# Fitting a minibinder to a glyoxalase-related protein

A protein surface that mixes oily side chains with charged and polar ones makes competing demands on a binder. Covering the oily groups releases water favorably, but covering the polar groups costs energy unless they find new partners. The target here, a glyoxalase-related protein domain-containing protein from Alphaproteobacteria, presented such a mixture across its strands and loops.

Target sequence: MQTNSALPSVAQLKAEARLLRKHSAAKGQPIPHSTALERIAHYYGFRDWNTLHARASNAPELQVGMRVEGRYLGQPFTGYVHGLAACGSNGHRRITLQFDTPVDVVQFDSFSSWRHRVSAVINADDRSPQKTSNGLPHLTVSPQA

Starting binder, 91 residues: QNREEDLEELADGVVNGTLSDKEMKKIVKKYFGGNPDDMVDYAKKFRKAIKKDPKLKKKIKKAALEAFLYYANKGATPDMVAYEIVQKVKQ

Co-folded model of the target and the binder:
Amino acid sequence: MQTNSALPSVAQLKAEARLLRKHSAAKGQPIPHSTALERIAHYYGFRDWNTLHARASNAPELQVGMRVEGRYLGQPFTGYVHGLAACGSNGHRRITLQFDTPVDVVQFDSFSSWRHRVSAVINADDRSPQKTSNGLPHLTVSPQA
Amino acid sequence: QNREEDLEELADGVVNGTLSDKEMKKIVKKYFGGNPDDMVDYAKKFRKAIKKDPKLKKKIKKAALEAFLYYANKGATPDMVAYEIVQKVKQ
Repeated sequence: MQTNSALPSVAQLKAEARLLRKHSAAKGQPIPHSTALERIAHYYGFRDWNTLHARASNAPELQVGMRVEGRYLGQPFTGYVHGLAACGSNGHRRITLQFDTPVDVVQFDSFSSWRHRVSAVINADDRSPQKTSNGLPHLTVSPQA
Repeated sequence: QNREEDLEELADGVVNGTLSDKEMKKIVKKYFGGNPDDMVDYAKKFRKAIKKDPKLKKKIKKAALEAFLYYANKGATPDMVAYEIVQKVKQ
């Protein structure tokens, strides 16, 4: 049933497990870290964590022309990598994304801001280095399955 | 002119229209990534919102200056900065 079969990075999957643990503990039902990892694996349709971890560890690196999905300013998108260039010496890259359908990237009162193509800097984890006030990256990108 | 003065001038330009498009783009290029035309477009949109609801002017100017100071020289694009202005105004 998984129609967008690109997986989050291992780091993202571990972060989801930590969030699951925090949520469970807040309900008075604390669980071990290993249990949270197994639940994350089942959520993504894998038998166990080791299998999910192996699959997520082998995710291909982004390349020009690659089909991708992600979120930009909270809005989901699909599209492809139109451009990808090294940015400085720290593993950052400037990515240009072509969206399959326009994304309304900033919404306020009576105005909209539609984009078909955006450029931004991403770090080695394929996320913008800056975070929103809510602690989320402005841009996340992963290969589309 | 130093960074803080530039960014105050930019925030004033956004809400009061005190900068030409060329002047605004010059400051945007100095501190932000992406397409400077997009900041000009956002400034016009924010001013239209202010015309509709003048109570927003103070909130938008404060939010804009805070976002500019925080995101300057970090590769943030006008989309990212405008998004953050909107989030701060909604708080």

All structures and binding changes described here came from computer prediction rather than laboratory measurement.

In the starting model, the binder's helices 3, 4 and 5 met the target. Binder residues Tyr42, Phe46, Ala49, Leu56, Ala82, Val86 and Val89 covered a nonpolar patch formed by target Val106, Phe108 and Phe111. Binder Asp38 and Asp79 formed salt bridges with target Arg115, while binder Tyr71 and Glu84 reached a polar stretch from target Gln130 to His138. Each variant was made from the running best, initially this design, and compared with it. All mutations were in the binder.

## F46Y and Y71E

The variant combining F46Y and Y71E was predicted to bind more weakly and was set aside. In helix 3, Phe46 had touched target Phe108 and Phe111, whereas tyrosine kept only Phe111. In helix 4, Tyr71 had lain against target Gln130 and His138 and hydrogen-bonded to the Lys131 backbone. Glutamate lost that bond and only grazed the two side chains. Both mutations added polarity and gave up packing, so either could have been responsible.

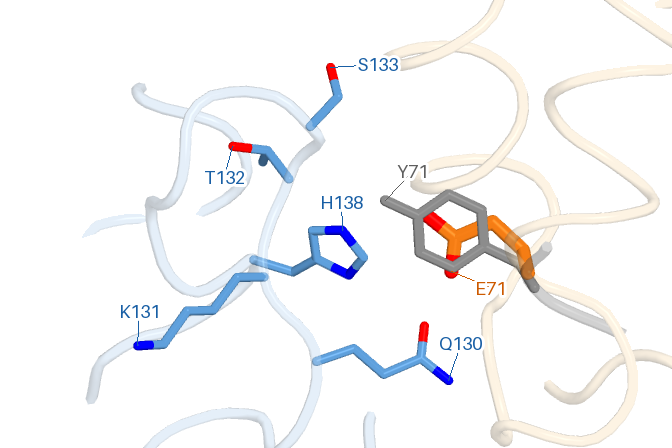
Y71E beside target Gln130, Lys131 and His138, with the old side chain in gray, the new one in orange and target residues in blue. Dashes in these pictures mark polar contacts in a single prediction; a bond that most other predictions lack is treated as absent in the text.

## Y83V

Y83V, in helix 5, weakened predicted binding and was dropped. Valine still touched target Leu73, as tyrosine had. Farther away, however, binder Ala49 and Leu56 lost target Phe108, and binder Ala82 lost target Val106. The smaller, β-branched side chain may have changed how the helices sat on the nonpolar patch.

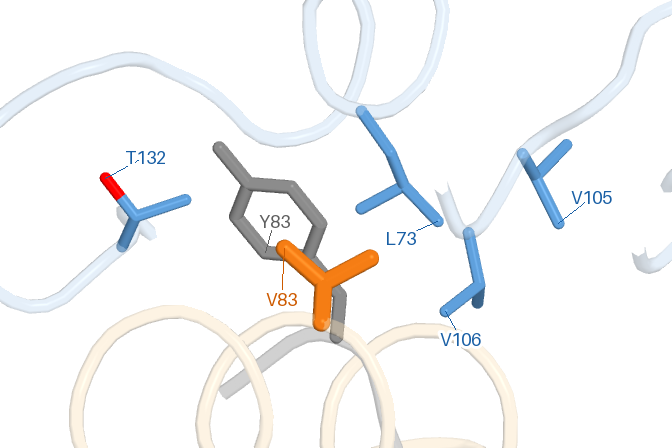
Y83V with target Leu73, Val105, Val106 and Thr132.

## I60Q

With I60Q in helix 4, the binder was predicted to bind more weakly, so isoleucine stayed. Ile60 had only brushed target Phe108, and glutamine made no lasting target contact. Binder Tyr42, Phe46 and Ala82 each lost a packing contact, although new contacts appeared elsewhere. A polar amide may have disturbed the nonpolar packing that supported this face of the binder.

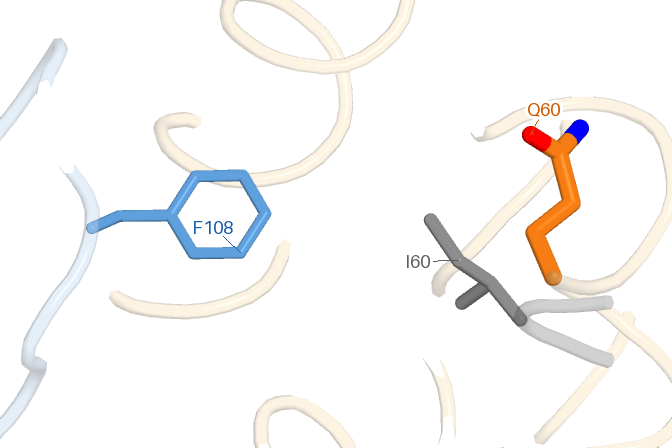
I60Q near target Phe108.

## A76V

The A76V variant was predicted to bind more tightly and became the running best. Ala76, in the loop before helix 5, had made no consistent contact with the target. Valine reached target Gln130, and binder Glu84 gained a hydrogen bond to the backbone of target Ser133. Although glutamine has a polar tip, its methylene groups offer a packing surface, which valine's extra carbons probably exploited.

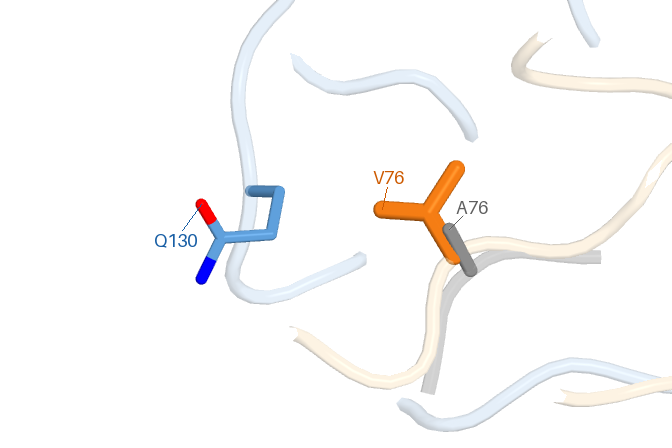
A76V beside target Gln130.

## K45R and Y83R

Together, K45R and Y83R led to much weaker predicted binding, and neither was kept. In helix 3, Lys45 had packed against target Phe111 and hydrogen-bonded to Ser113 and the Ser112 backbone. Arginine preserved the charge but lost the Ser113 bond. At position 83, arginine retained target Leu73 and bonded to its backbone, but gave up the contact tyrosine had by then made with Thr132. Binder Glu84 also lost target Thr132 and His138. A charged group may have suited the Leu73 surface poorly, but the two mutations' effects could not be separated.

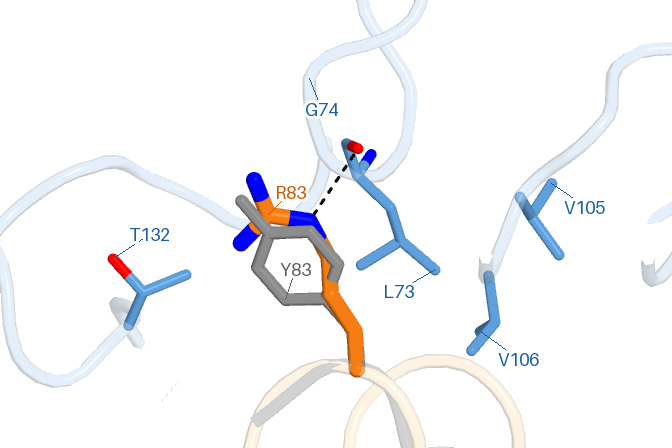
Y83R with target Leu73, Gly74 and Thr132.

## K90L

K90L left predicted binding essentially unchanged and was not adopted. Lys90, near the end of helix 5, had skimmed target Gln107 and Phe108, whereas leucine packed against Phe108. Several binder residues already touched that ring, so another contact at the margin may have had little to add.

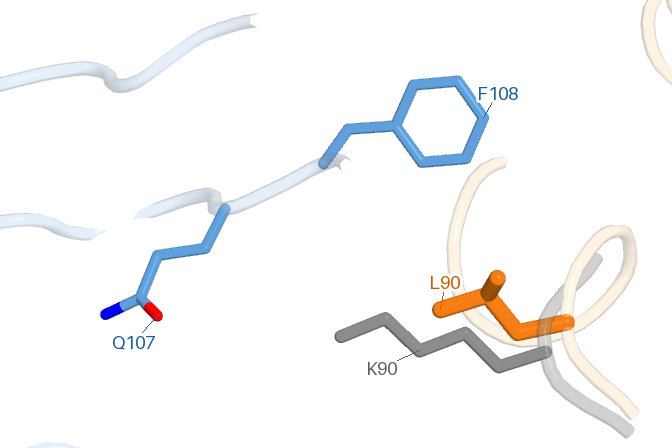
K90L near target Gln107 and Phe108.

## Y42F

The Y42F variant was predicted to bind about as tightly as the running best, which kept its tyrosine. In helix 3, phenylalanine maintained the packing on target Val106 and Ser113 but lost Phe111, while binder Phe46 picked up target Phe108. Because the two side chains differ only by a hydroxyl, that group appeared dispensable.

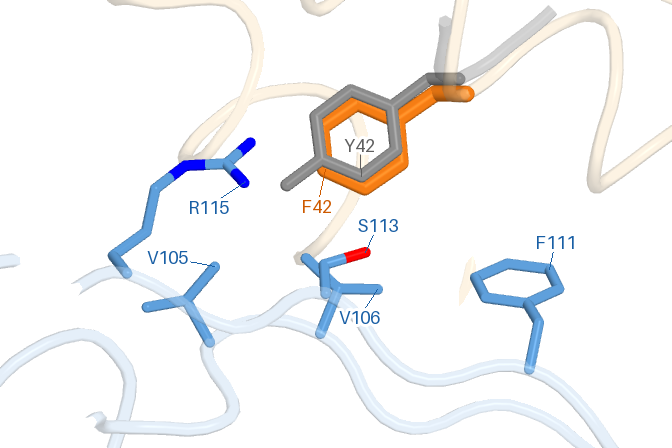
Y42F among target Val106, Phe111, Ser113 and Arg115.

## V76H and D79I

Predicted binding was much weaker with V76H and D79I, and the pair was rejected. Histidine touched target Gln130, as valine had. In helix 5, Asp79 had hydrogen-bonded to target Tyr72 and formed a salt bridge with Arg115, but isoleucine could only rest against them. Binder Tyr71 also lost its hold on target Lys131 and His138. Covering a hydroxyl and a charged group without replacing their partner was a plausible cost, though histidine may have contributed.

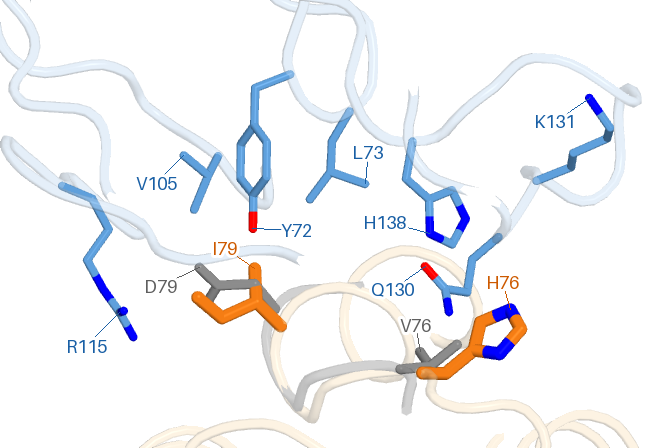
D79I and V76H with target Tyr72, Arg115, Gln130 and His138.

## G75D

G75D was predicted to tighten binding and joined A76V in the running best. Gly75, in the loop, had made no stable contact with the target. Aspartate formed a salt bridge with target Arg94 and packed against Val121, extending the interface onto more of the strand surface. Meanwhile, target His138 exchanged its hydrogen bond with binder Glu84 for one with binder Tyr71. The new contacts probably helped, and replacing glycine may also have stiffened the loop.

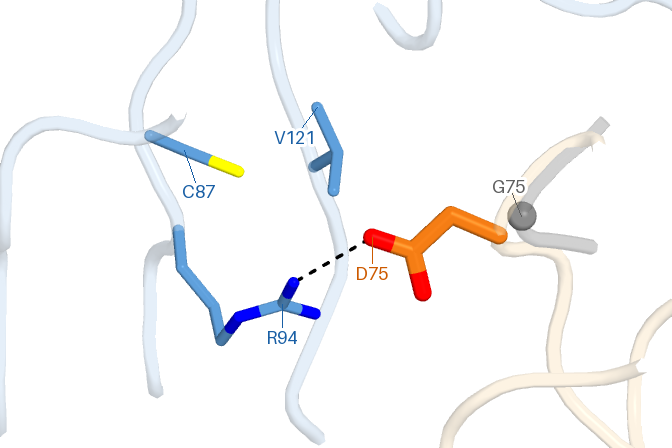
G75D with target Cys87, Arg94 and Val121.

## Q87H and K90E

Introducing Q87H and K90E made no appreciable difference to predicted binding, so the running best stood. Both positions lay in helix 5. Neither glutamine nor histidine at 87 engaged the target, while Glu90 packed against target Phe108 more than lysine had. With leucine also tolerated, position 90 seemed largely indifferent to charge.

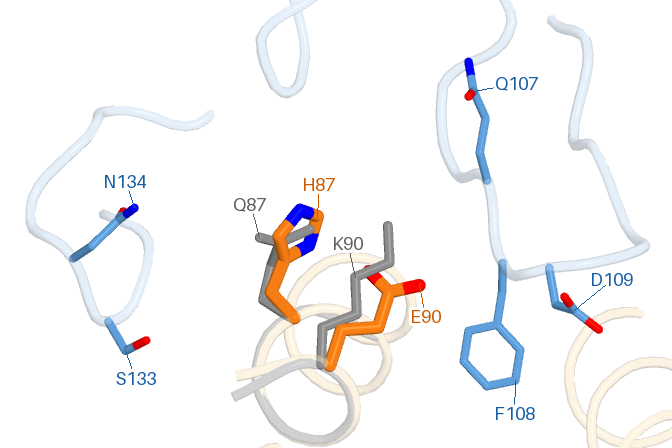
K90E and Q87H near target Gln107, Phe108, Ser133 and Asn134.

## D79L and E84Q

The variant carrying D79L and E84Q was predicted to bind far more weakly and was discarded. Asp79 had engaged target Tyr72 and Arg115, and Glu84 had hydrogen-bonded to both the side chain and backbone of target Ser133. The variant could not be placed reliably on the target, so its contacts could not be interpreted. Two negative charges left helix 5 at once. The result echoed the earlier nonpolar replacement of Asp79, but neither variant isolated that position.

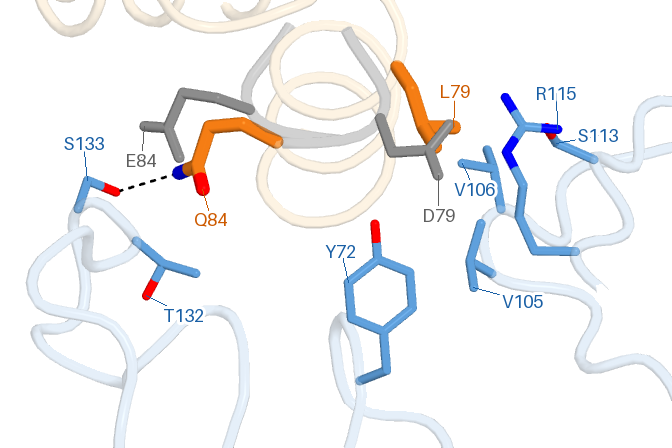
D79L and E84Q with target Tyr72, Arg115, Thr132 and Ser133.

## Y71Q and V76I

Y71Q with V76I was predicted to bind more weakly and went no further. Glutamine kept Tyr71's hydrogen bond to target His138 but lost both the packing there and the bond to the Lys131 backbone. Isoleucine touched target Gln130 as valine had. Nearby, binder Lys74 lost target Gln130, and binder Asp75 lost its salt bridge to target Arg94. As with Y71E, the missing ring was a likely cause, although the second mutation again left room for doubt.

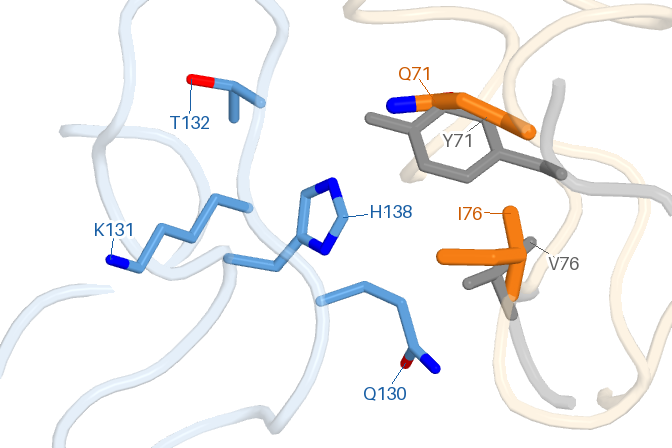
Y71Q and V76I with target Gln130, Lys131 and His138.

## T18S

Predicted binding stayed about the same with T18S, which was not retained. Neither threonine nor serine in this loop made sustained contact with the target, so removing a methyl group had no evident route to the interface.

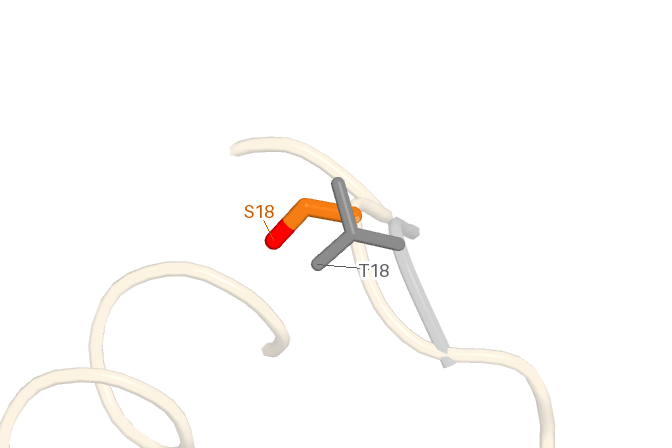
T18S, with no target residue close enough to be drawn.

## I60W and V86I

The larger side chains of I60W and V86I left predicted binding at about the same level, and the running best was unchanged. Tryptophan packed against target Phe108, which Ile60 had only grazed. In helix 5, Ile86 kept valine's contact with Phe108 and added target Phe111. However, binder Leu56 and Val89 lost Phe108, and binder Ala82 lost target Val106. The extra bulk seemed to redistribute the packing without improving it.

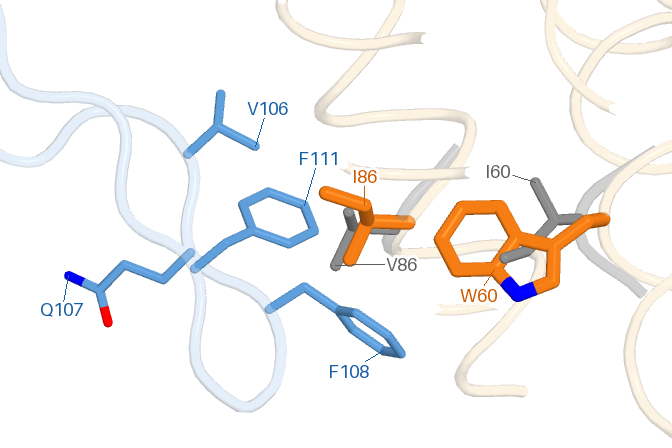
V86I and I60W with target Val106, Phe108 and Phe111.

## Y42T

Y42T was predicted to bind much more weakly, so tyrosine remained. Tyr42 had packed on target Val106 and Ser113 and hydrogen-bonded to the latter. Threonine made only glancing contact with target Arg115. Polar links from binder Tyr71, Asp75 and Asp79 to target His138, Arg94 and Tyr72, respectively, also disappeared. Since phenylalanine had been tolerated, the ring's size and reach probably mattered more than the hydroxyl.

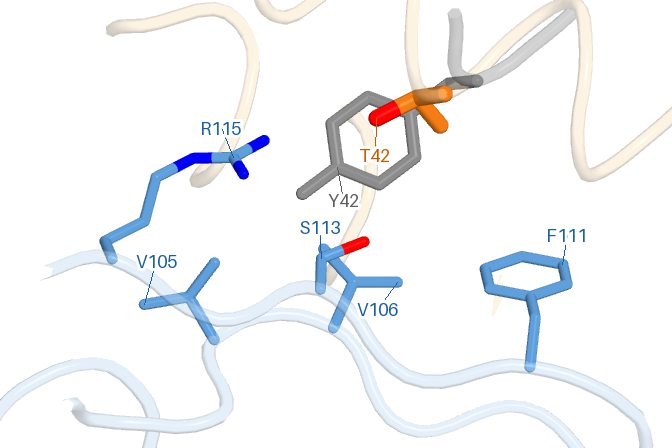
Y42T among target Val106, Phe111, Ser113 and Arg115.

## I60L and K74S

The combination of I60L and K74S was predicted to bind more tightly and became the running best. Leu60 made no persistent target contact, and Ser74, in the loop, only brushed target Gln130, against which lysine had packed. Direct contacts therefore did not explain the gain. Elsewhere, binder Tyr83 lost target Thr132 but hydrogen-bonded to Asn134, and binder Glu84 replaced Tyr71 as the hydrogen-bond partner of target His138. The binder may have settled differently against this loop, but neither mutation could be credited alone.

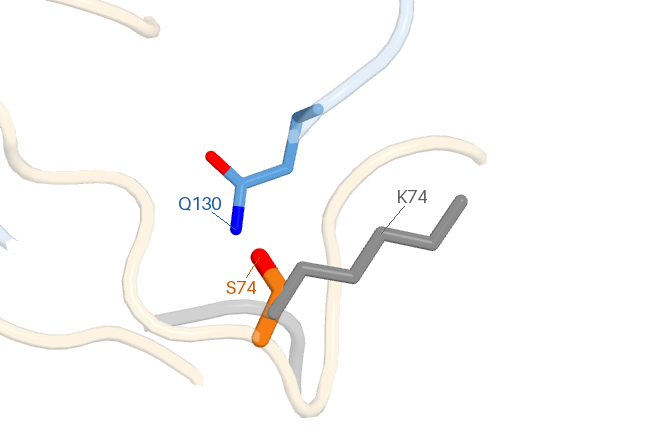
K74S beside target Gln130.

## The resulting design

The best design overall carried I60L, K74S, G75D and A76V. It was predicted to bind far more tightly than the starting design, and its interface was modelled with confidence.

Final binder: QNREEDLEELADGVVNGTLSDKEMKKIVKKYFGGNPDDMVDYAKKFRKAIKKDPKLKKKLKKAALEAFLYYANSDVTPDMVAYEIVQKVKQ

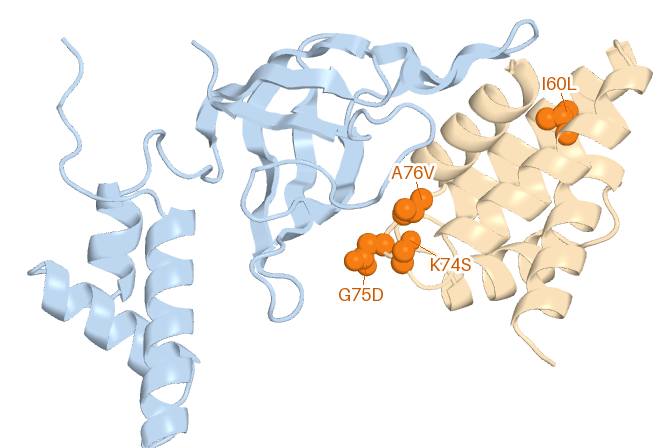
The whole final complex, with the target in pale blue, the binder in pale orange and the side chains that differ from the start as orange spheres.

## What the predictions favor

The predictions favored nonpolar coverage of target Val106, Phe108 and Phe111, supplied by binder positions 42, 46, 49, 56, 82, 86 and 89. Position 42 called for an aromatic ring, either tyrosine or phenylalanine. Position 60 did best with a nonpolar residue, even without touching the target. Additional packing on Phe108 brought no predicted benefit.

Around that patch, the favored design paired binder Asp38 and Asp79 with target Arg115, Lys45 with target Ser112 and Ser113, and Glu84 with target Ser133 and His138. Tyrosines at binder positions 71 and 83 supplied both packing and hydrogen bonds. The evidence for positions 45, 71, 79 and 84 came only from paired mutations, and Asp38 was never varied.

In the binder's loop, the predictions favored valine at 76 against target Gln130 and aspartate at 75 against target Val121. Asp75's salt bridge to target Arg94 was absent from the final model, making it a less certain feature. The changes to avoid were shrinking the rings at 42, 71 or 83, introducing a polar residue at 60, and placing a nonpolar residue at 79, where it would face target Tyr72 and Arg115.